Mutations in a minibinder against a GreA/GreB C-terminal domain-containing protein

The starting design was a 73-residue minibinder that laid two helices and a leading loop against a transcription elongation factor GreA/GreB C-terminal domain-containing protein from Gammaproteobacteria. All structures and binding outcomes here were computed, not measured.

Target sequence: MRHPFFFRGRPIDYACVISRVENLAAGCGLTRAAINCTIRYLDLSSGKRQVITLTQPTEANPSAGLVSILSPLGAALLSSAEQEVVGVRILGMERKLRVLDVHR

Starting design: DDEDEDDEEWDIDFDNLDPTQIKQAYIIAVLFKAEIKRNIKNFSKKERKLLQKQMRRIKRLIKRLRKKLKKLE

Co-folded model of the target and the binder:
């Protein structure tokens, strides 16, 4: 059995993710977050900075900073670029994250 | 399928893409397609209609990305 999926989006959430994948495929100038990218971001609510690496679901290990692309956080950061602000809903709470940099 | 999207959606310009970026987009699209398929029965009838639209979008994207990856071989 595959690793359990934690992201349960509404249909509109899937539309947003597909748009992000389309933007990644388009390659519009900036380095955009994808699998194996390390992303540093600022949580605008808490003021905390975090570093994560996006992974495939089977490679995820959140305690080591390896965040599944299918998780709420991973999906929200997909295709993000430096200086973008993205929204994510975690445990019913909306959080806004400012991407500080994206490294492959 | 293609005729429905020609007027609504401009083709993504894949000609300027990093080959690694195209491969990444393909892998991610396949993962999300599988996730939609796995979860579609858990949605209401109305929600399933919207997800079917998204399934068509992602299938088209996968097809385009596959063609591009083949071209890069």
């Amino acid at each position: 059995m595959r690793h359990p999926f934690f992201f349960r989006g509404r249909p509109i959430d899937y539309a947003c993710v597909i748009s992000r994948v389309e933007n990644l495929a388009a390659g519009c100038g900036l380095t955009r977050a994808a699998i194996n990218c390390t992303i540093r971001y600022l949580d605008l609510s808490s003021g905390k900075r975090q570093v994560i690496t996006l992974t495939q679901p089977t490679e995820a290990n959140p305690s080591a900073g390896l965040v599944s692309i299918l998780s709420p956080l991973g999906a929200a950061l997909l295709s993000s670029a430096e200086q973008e602000v993205v929204g994510v809903r975690i445990l019913g709470m909306e959080r806004k994250l400012r991407v500080l940099d994206v490294h492959r | 399928d293609d005729e429905d999207e020609d007027d609504e959606e401009w083709d993504i310009d894949f000609d300027n893409l990093d080959p690694t970026q195209i491969k990444q987009a393909y892998i991610i699209a396949v993962l999300f397609k599988a996730e939609i398929k796995r979860n579609i029965k858990n949605f209401s009838k109305k929600e399933r209609k919207l997800l079917q639209k998204q399934m068509r979008r992602i299938k088209r994207l996968i097809k385009r990305l596959r063609k591009k990856l083949k071209k890069l071989e």

The binder's second helix followed a target helix from Pro11 to Glu22, and its leading loop lay over target Ala25, Ala26 and Gly27. Its first helix faced a nonpolar patch including target Val17, Ile35, Ile69 and Leu70. Each design below was made from the incumbent, the best design up to that point, and compared with it.

Design 1 combined Leu17Gln and Phe32Lys and was predicted to bind worse. No reliable pose emerged. Binder Leu17, in the leading loop, had covered target Ala25 to Gly27, and Phe32, in the first helix, had rested on target Val17, Ile69 and Leu70. Burying a charge there was plausibly costly, although the mutations were not separated.

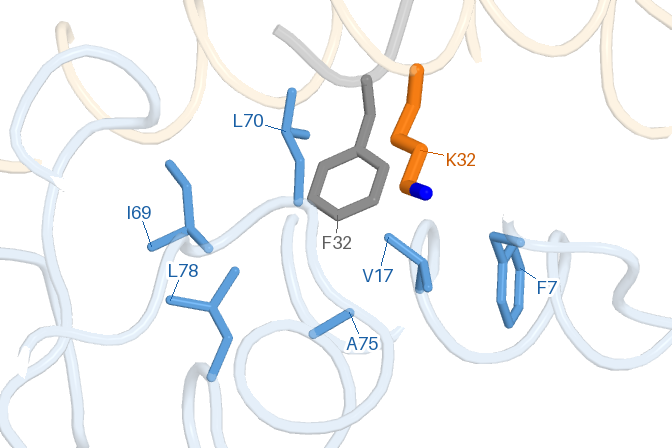
Phe32Lys near target Val17, Ile69 and Leu70, with the old side chain in gray, the new one in orange and target residues in blue. Only one of the repeated predictions is pictured each time, with dashes for its possible hydrogen bonds; the text counts only contacts that most of the models share.

Design 2, Gln54Ala in the second helix, left predicted binding about the same. The glutamine had lain against target Ala15 and Ile18, whereas alanine only grazed Ile18, suggesting that the longer side chain contributed little.

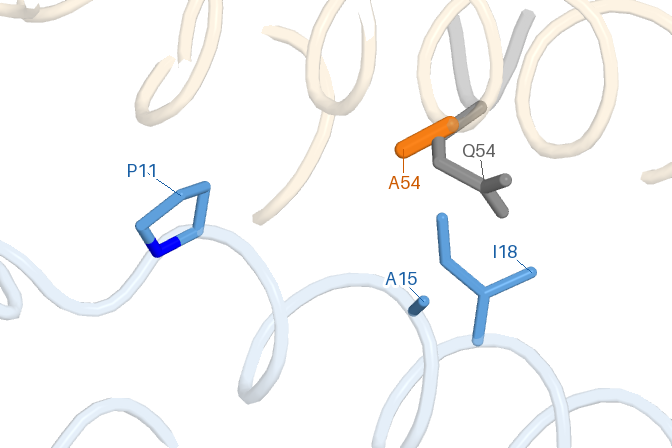
Gln54Ala beside target Ala15 and Ile18.

With Thr20Glu and Gln24Asp in the first helix, design 3 was predicted to bind better and became the incumbent. Binder Thr20 had scarcely reached target Arg104, but both new carboxylates formed salt bridges with it. Position 24 kept its contact with target Ala34 and gave up packing and a backbone hydrogen bond with target Ile35. Charge pairing probably helped, though neither mutation could be credited alone.

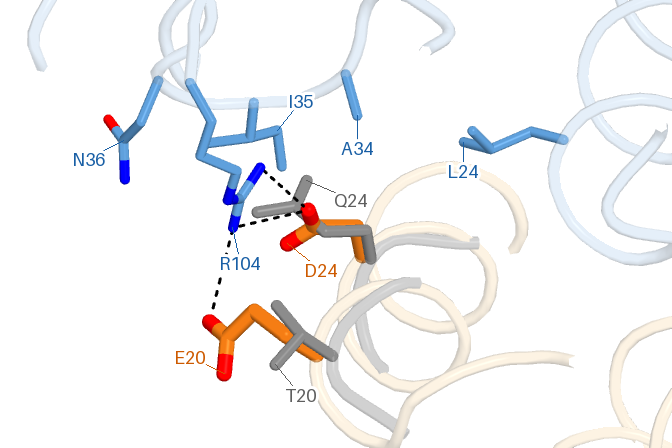
Gln24Asp and Thr20Glu with target Ala34, Ile35 and Arg104.

Leu17Met and Phe43Tyr, in design 4, made no clear difference to predicted binding and were not kept. Methionine lost the leucine's hold on the target. In the loop between the binder's helices, tyrosine traded target Pro11 for Arg8 and Gly9, hydrogen bonding to the Gly9 backbone. The loss and gain may have offset each other.

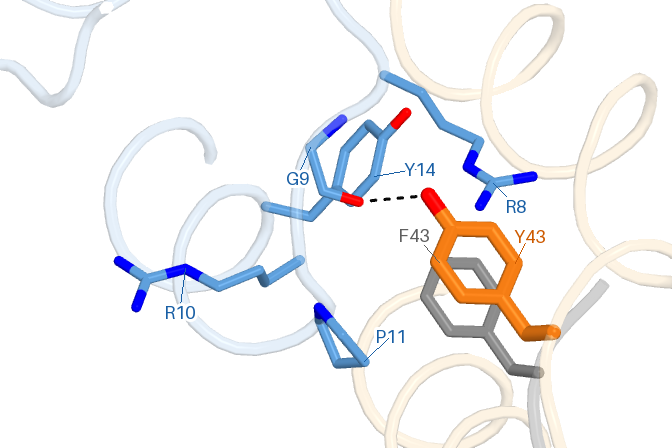
Phe43Tyr beside target Arg8, Gly9 and Pro11.

Design 5 carried Glu35Leu in the first helix and was predicted to bind about as well as the incumbent. Leucine preserved the contact with target Tyr14 and added target Phe6 and Phe7. These aromatic neighbors suited it chemically, but the extra packing brought no evident benefit.

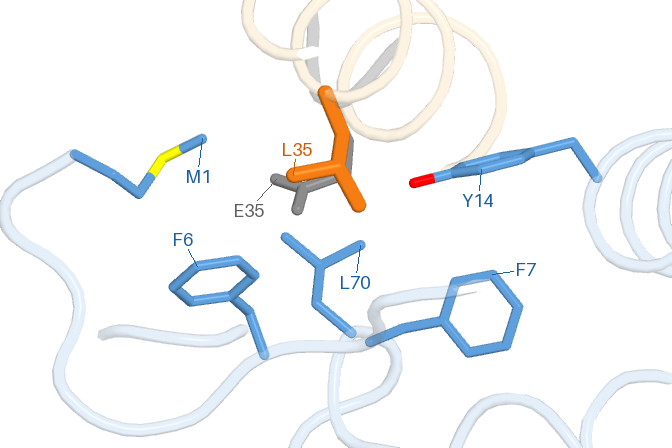
Glu35Leu among target Phe6, Phe7 and Tyr14.

For design 6, Phe14Asn with Glu47Gln, the prediction was essentially unchanged. In the leading loop, asparagine gave up the ring's packing on target Ala25 and merely brushed Ala26. In the second helix, glutamine met target Pro11 as glutamate had. Neither the ring nor the charge appeared essential.

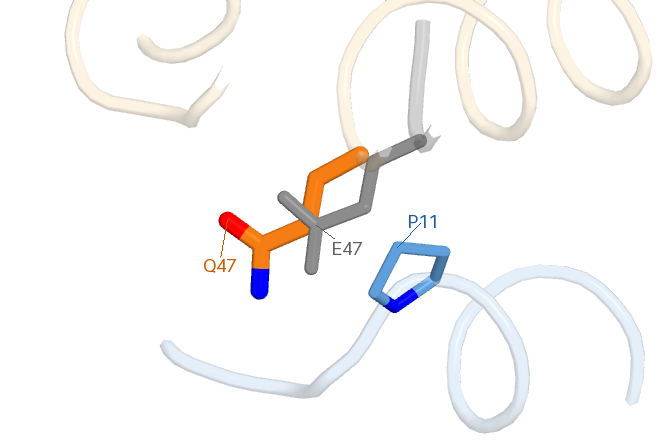
Glu47Gln against target Pro11.

Design 7 paired Glu35Lys with Phe43Leu and was predicted to bind far worse. The original residues had touched target Tyr14 and Pro11, respectively, and the variant could not be placed with confidence. Lysine may have been unwelcome near target Arg8 and Arg10, but the loss of the binder's aromatic ring could also have mattered.

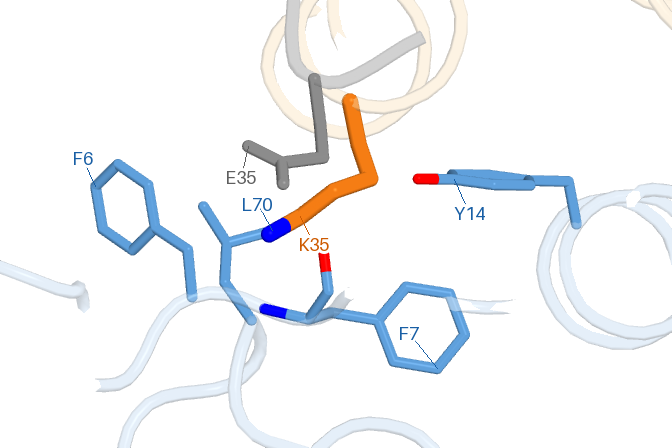
Glu35Lys near target Phe7, Tyr14 and Leu70, with the variant laid onto the earlier design's pose.

Asn39Gln, in the first helix of design 8, was predicted to bind worse. Asparagine had hydrogen bonded to target Arg8, while glutamine made only a glancing contact with target Tyr14, and binder Phe43 came away from target Pro11. The longer side chain may have disturbed the fit at this end of the interface.

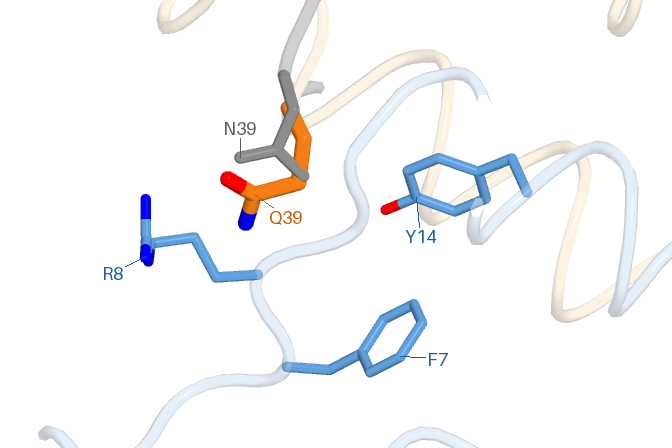
Asn39Gln near target Arg8 and Tyr14.

Design 9 introduced Leu17Tyr and Glu47Ile, and it was predicted to bind worse. Tyrosine only skimmed target Ala26 and Gly27, where leucine had packed. Isoleucine still met target Pro11, but binder Phe43 no longer did. A large ring may have fitted poorly over such small residues, though either mutation could have been responsible.

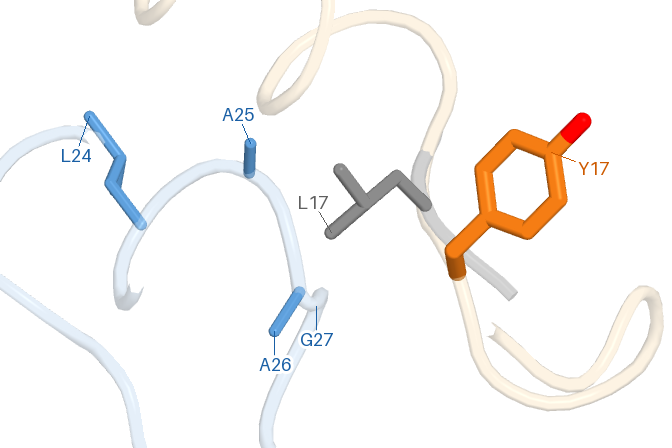
Leu17Tyr over target Ala25, Ala26 and Gly27.

Leu51Phe and Arg57Val, both in the second helix, gave design 10, which was predicted to bind far worse. It had no dependable pose. Binder Leu51 had fitted against target Pro11 and Tyr14, while Arg57 had packed on target Ile18, hydrogen bonded to Ser19 and formed a salt bridge with Glu22. Valine could supply neither polar interaction, and phenylalanine may have crowded its site.

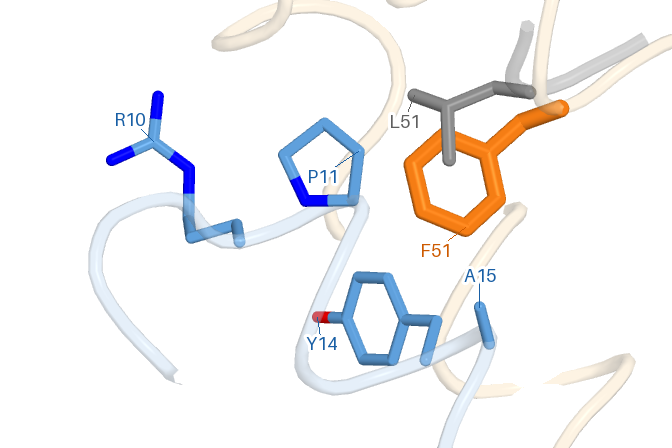
Leu51Phe beside target Pro11, Tyr14 and Ala15.

Design 11 carried only Leu17Ser, was predicted to bind better and replaced the incumbent. Leucine's packing over target Ala25 to Gly27 gave way to a hydrogen bond with the backbone of target Ala25. Exposed backbone at the end of a helix often accepts such bonds, and a short polar residue apparently suited it better than the larger ones tried.

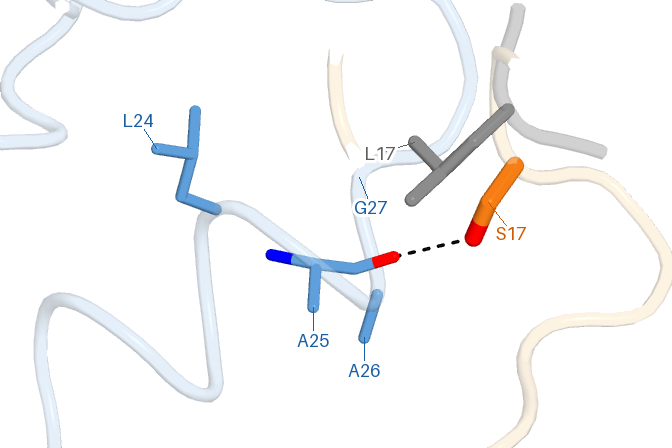
Leu17Ser next to target Leu24, Ala25, Ala26 and Gly27.

Design 12, with Phe14Trp and Asp24Thr, was predicted to bind worse. Tryptophan extended to target Ala26, and threonine packed on target Leu24, Ala34 and Ile35 without the salt bridge to Arg104. Binder Ser17 and Gln21 lost their hydrogen bonds to the target backbone, although binder Asn16 gained one. The added packing seemingly did not repay this rearrangement.

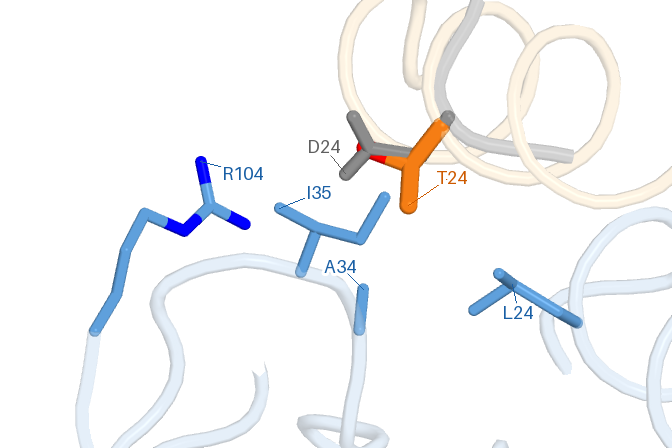
Asp24Thr among target Leu24, Ala34, Ile35 and Arg104.

Glu20Ala, in design 13, had no appreciable effect on predicted binding. In the incumbent, the glutamate by then only brushed target Arg104, and alanine made no lasting contact. The charge at binder position 20 therefore seemed dispensable with Asp24 present, though the glutamate was retained.

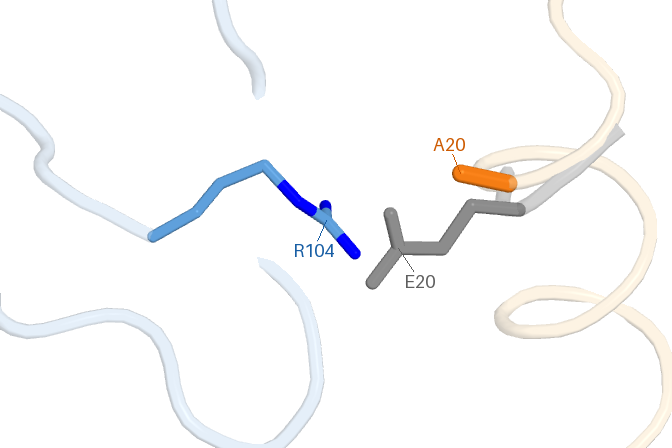
Glu20Ala near target Arg104.

Design 14 combined Asp24Pro and Phe43His and was predicted to bind about the same. Proline lost the salt bridge to target Arg104 and hardly touched target Ala34, while histidine, like phenylalanine, just reached target Gly9. The backbone hydrogen bonds from binder Ser17 and Gln21 also disappeared. The contacts did not explain this tolerance, which cautioned against treating any of these bonds as indispensable.

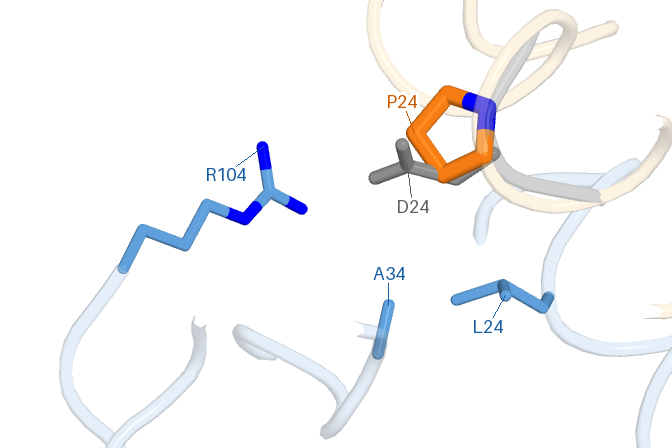
Asp24Pro near target Leu24, Ala34 and Arg104.

With Phe32Val, design 15 was predicted to bind better, and it became the incumbent. The ring had pressed on target Tyr14, Val17, Ile69 and Leu70, whereas valine lightly touched Val17, Ile18 and Leu70. Elsewhere, binder Gln21 and Ala25 gained packing on target Leu24, and binder Ile28 on target Val21. A smaller, still nonpolar side chain may have let the first helix settle more closely.

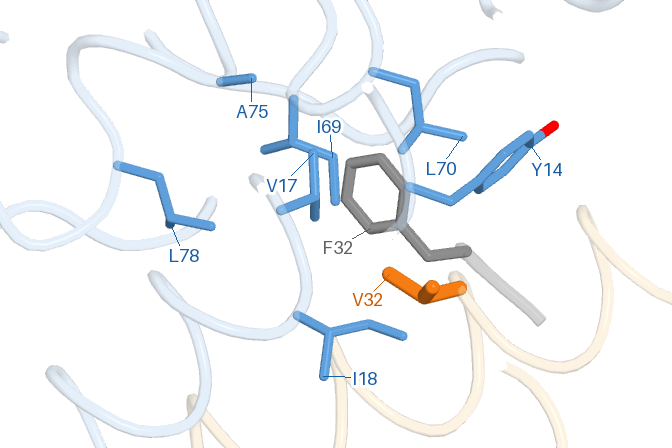
Phe32Val facing target Tyr14, Val17, Ile18, Ile69 and Leu70.

Design 16, carrying Phe14Pro and Asp24Met, was predicted to bind far worse. Proline lost contact with target Ala25, and methionine packed on target Ala34 and Ile35 but could not pair with Arg104. Binder Ser17 and Gln21 again lost their backbone hydrogen bonds. Design 14 had tolerated similar polar losses, so a distorted loop or excess bulk at position 24 may have contributed.

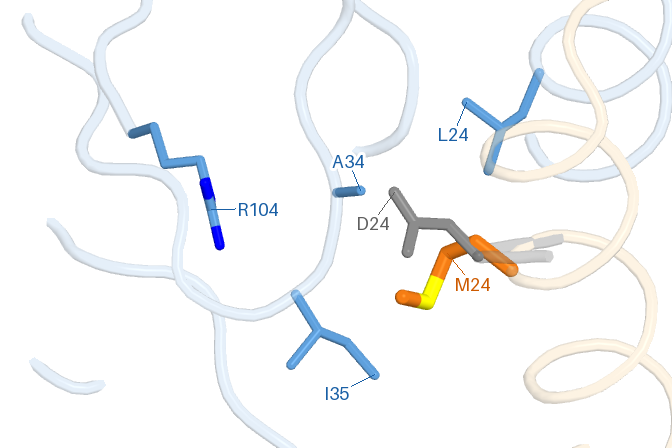
Asp24Met beside target Ala34, Ile35 and Arg104.

Glu35Thr left design 17 about level with the incumbent in predicted binding. Threonine kept the contacts with target Tyr14 and Leu70 but not Phe5, and binder Glu20 lost a salt bridge to target Arg104. As with leucine, a neutral residue at position 35 was tolerated without benefit.

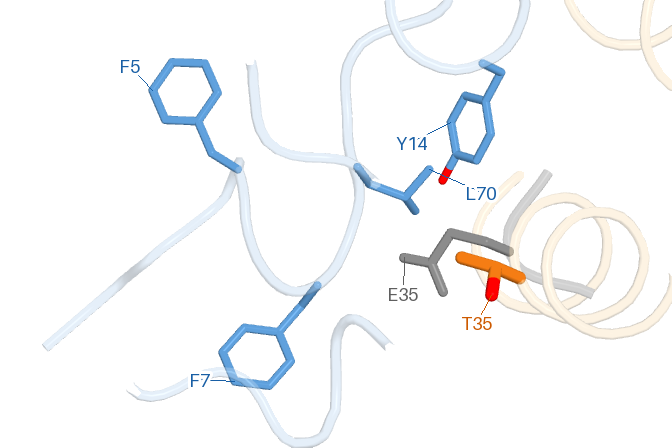
Glu35Thr near target Phe5, Tyr14 and Leu70.

Design 18 placed Ala29Met in the first helix and was predicted to bind worse. Alanine had just reached target Val21, and methionine packed on both Ile18 and Val21. However, binder Ala25 lost target Leu24 and binder Ile28 lost target Ile69, suggesting that the added bulk pushed the helix out of position.

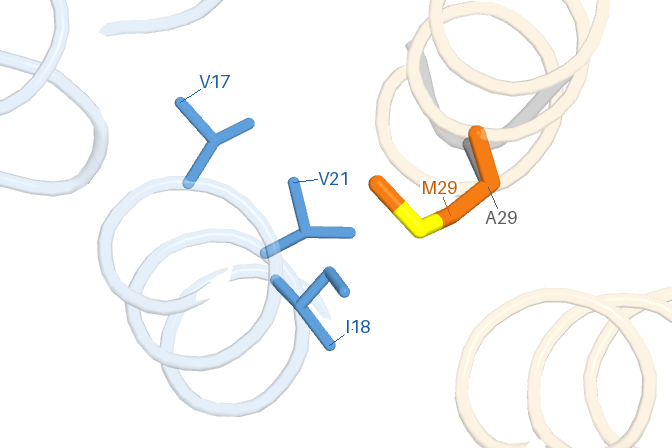
Ala29Met against target Val17, Ile18 and Val21.

Design 19 combined Ile28Ala and Asn39Ala, both in the first helix, and was predicted to bind better. Isoleucine had contacted target Val21, Ala34, Ile35, Ile69 and Leu78, of which alanine kept only Val21. Position 39, no longer bonded to target Arg8 in the incumbent, grazed target Tyr14 before and after. Binder Val32 now packed on target Val17, and binder Asp24 on target Leu24. Closer seating of the helix was again plausible, but the mutations were not tested separately.

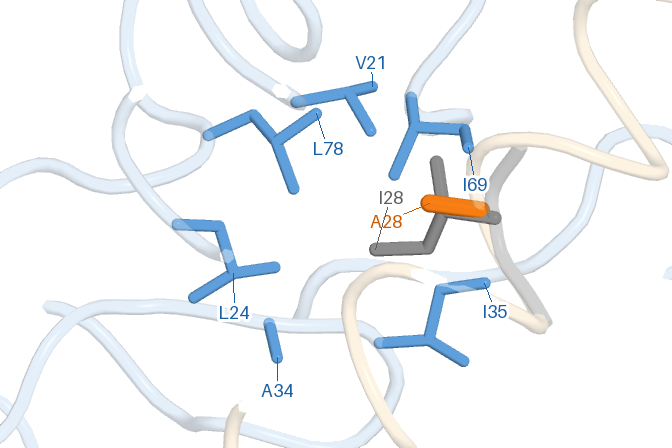
Ile28Ala facing target Val21, Ile35, Ile69 and Leu78.

Design 19 was the best overall. It carried Leu17Ser, Thr20Glu, Gln24Asp, Ile28Ala, Phe32Val and Asn39Ala, had a confidently modelled interface and was predicted to bind far better than the starting design.

Final design: DDEDEDDEEWDIDFDNSDPEQIKDAYIAAVLVKAEIKRAIKNFSKKERKLLQKQMRRIKRLIKRLRKKLKKLE

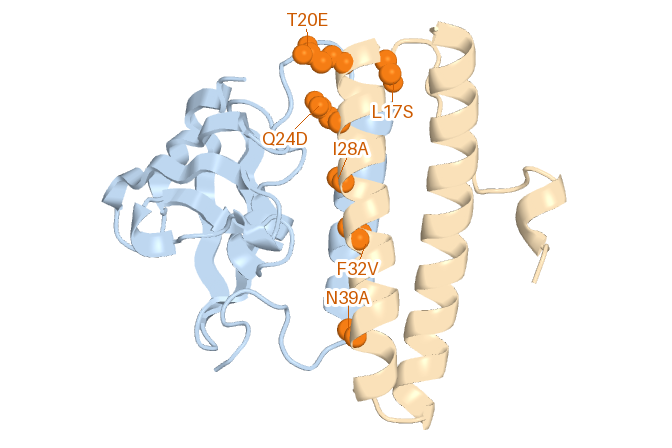
The final complex, with the target in pale blue, the binder in pale orange and side chains that differ from the start as orange spheres.

Overall, the predictions favored small nonpolar side chains at binder positions 28, 29 and 32, facing the target surface around Val17 and Val21. They also favored serine at position 17 for the target backbone at Ala25, and acidic residues near target Arg104, although neither Glu20 nor Asp24 proved essential. The modelled interface further rested on binder Ile36, Phe43 and Leu51 around target Pro11 and Tyr14, on binder Ile58 and Leu61 along target Ile18 to Glu22, and on binder Arg57 paired with target Ser19 and Glu22. Several of these were never varied. Positions 35 and 54 tolerated the neutral replacements tried.

The predictions disfavored added bulk at binder positions 29 and 39. On evidence from paired mutations only, they also disfavored lysine at 32 or 35, tyrosine at 17, Phe14Trp with Asp24Thr, Phe14Pro with Asp24Met, and Leu51Phe with Arg57Val. Against this target, a better fit of the first helix appeared to count for more than extra side-chain contact.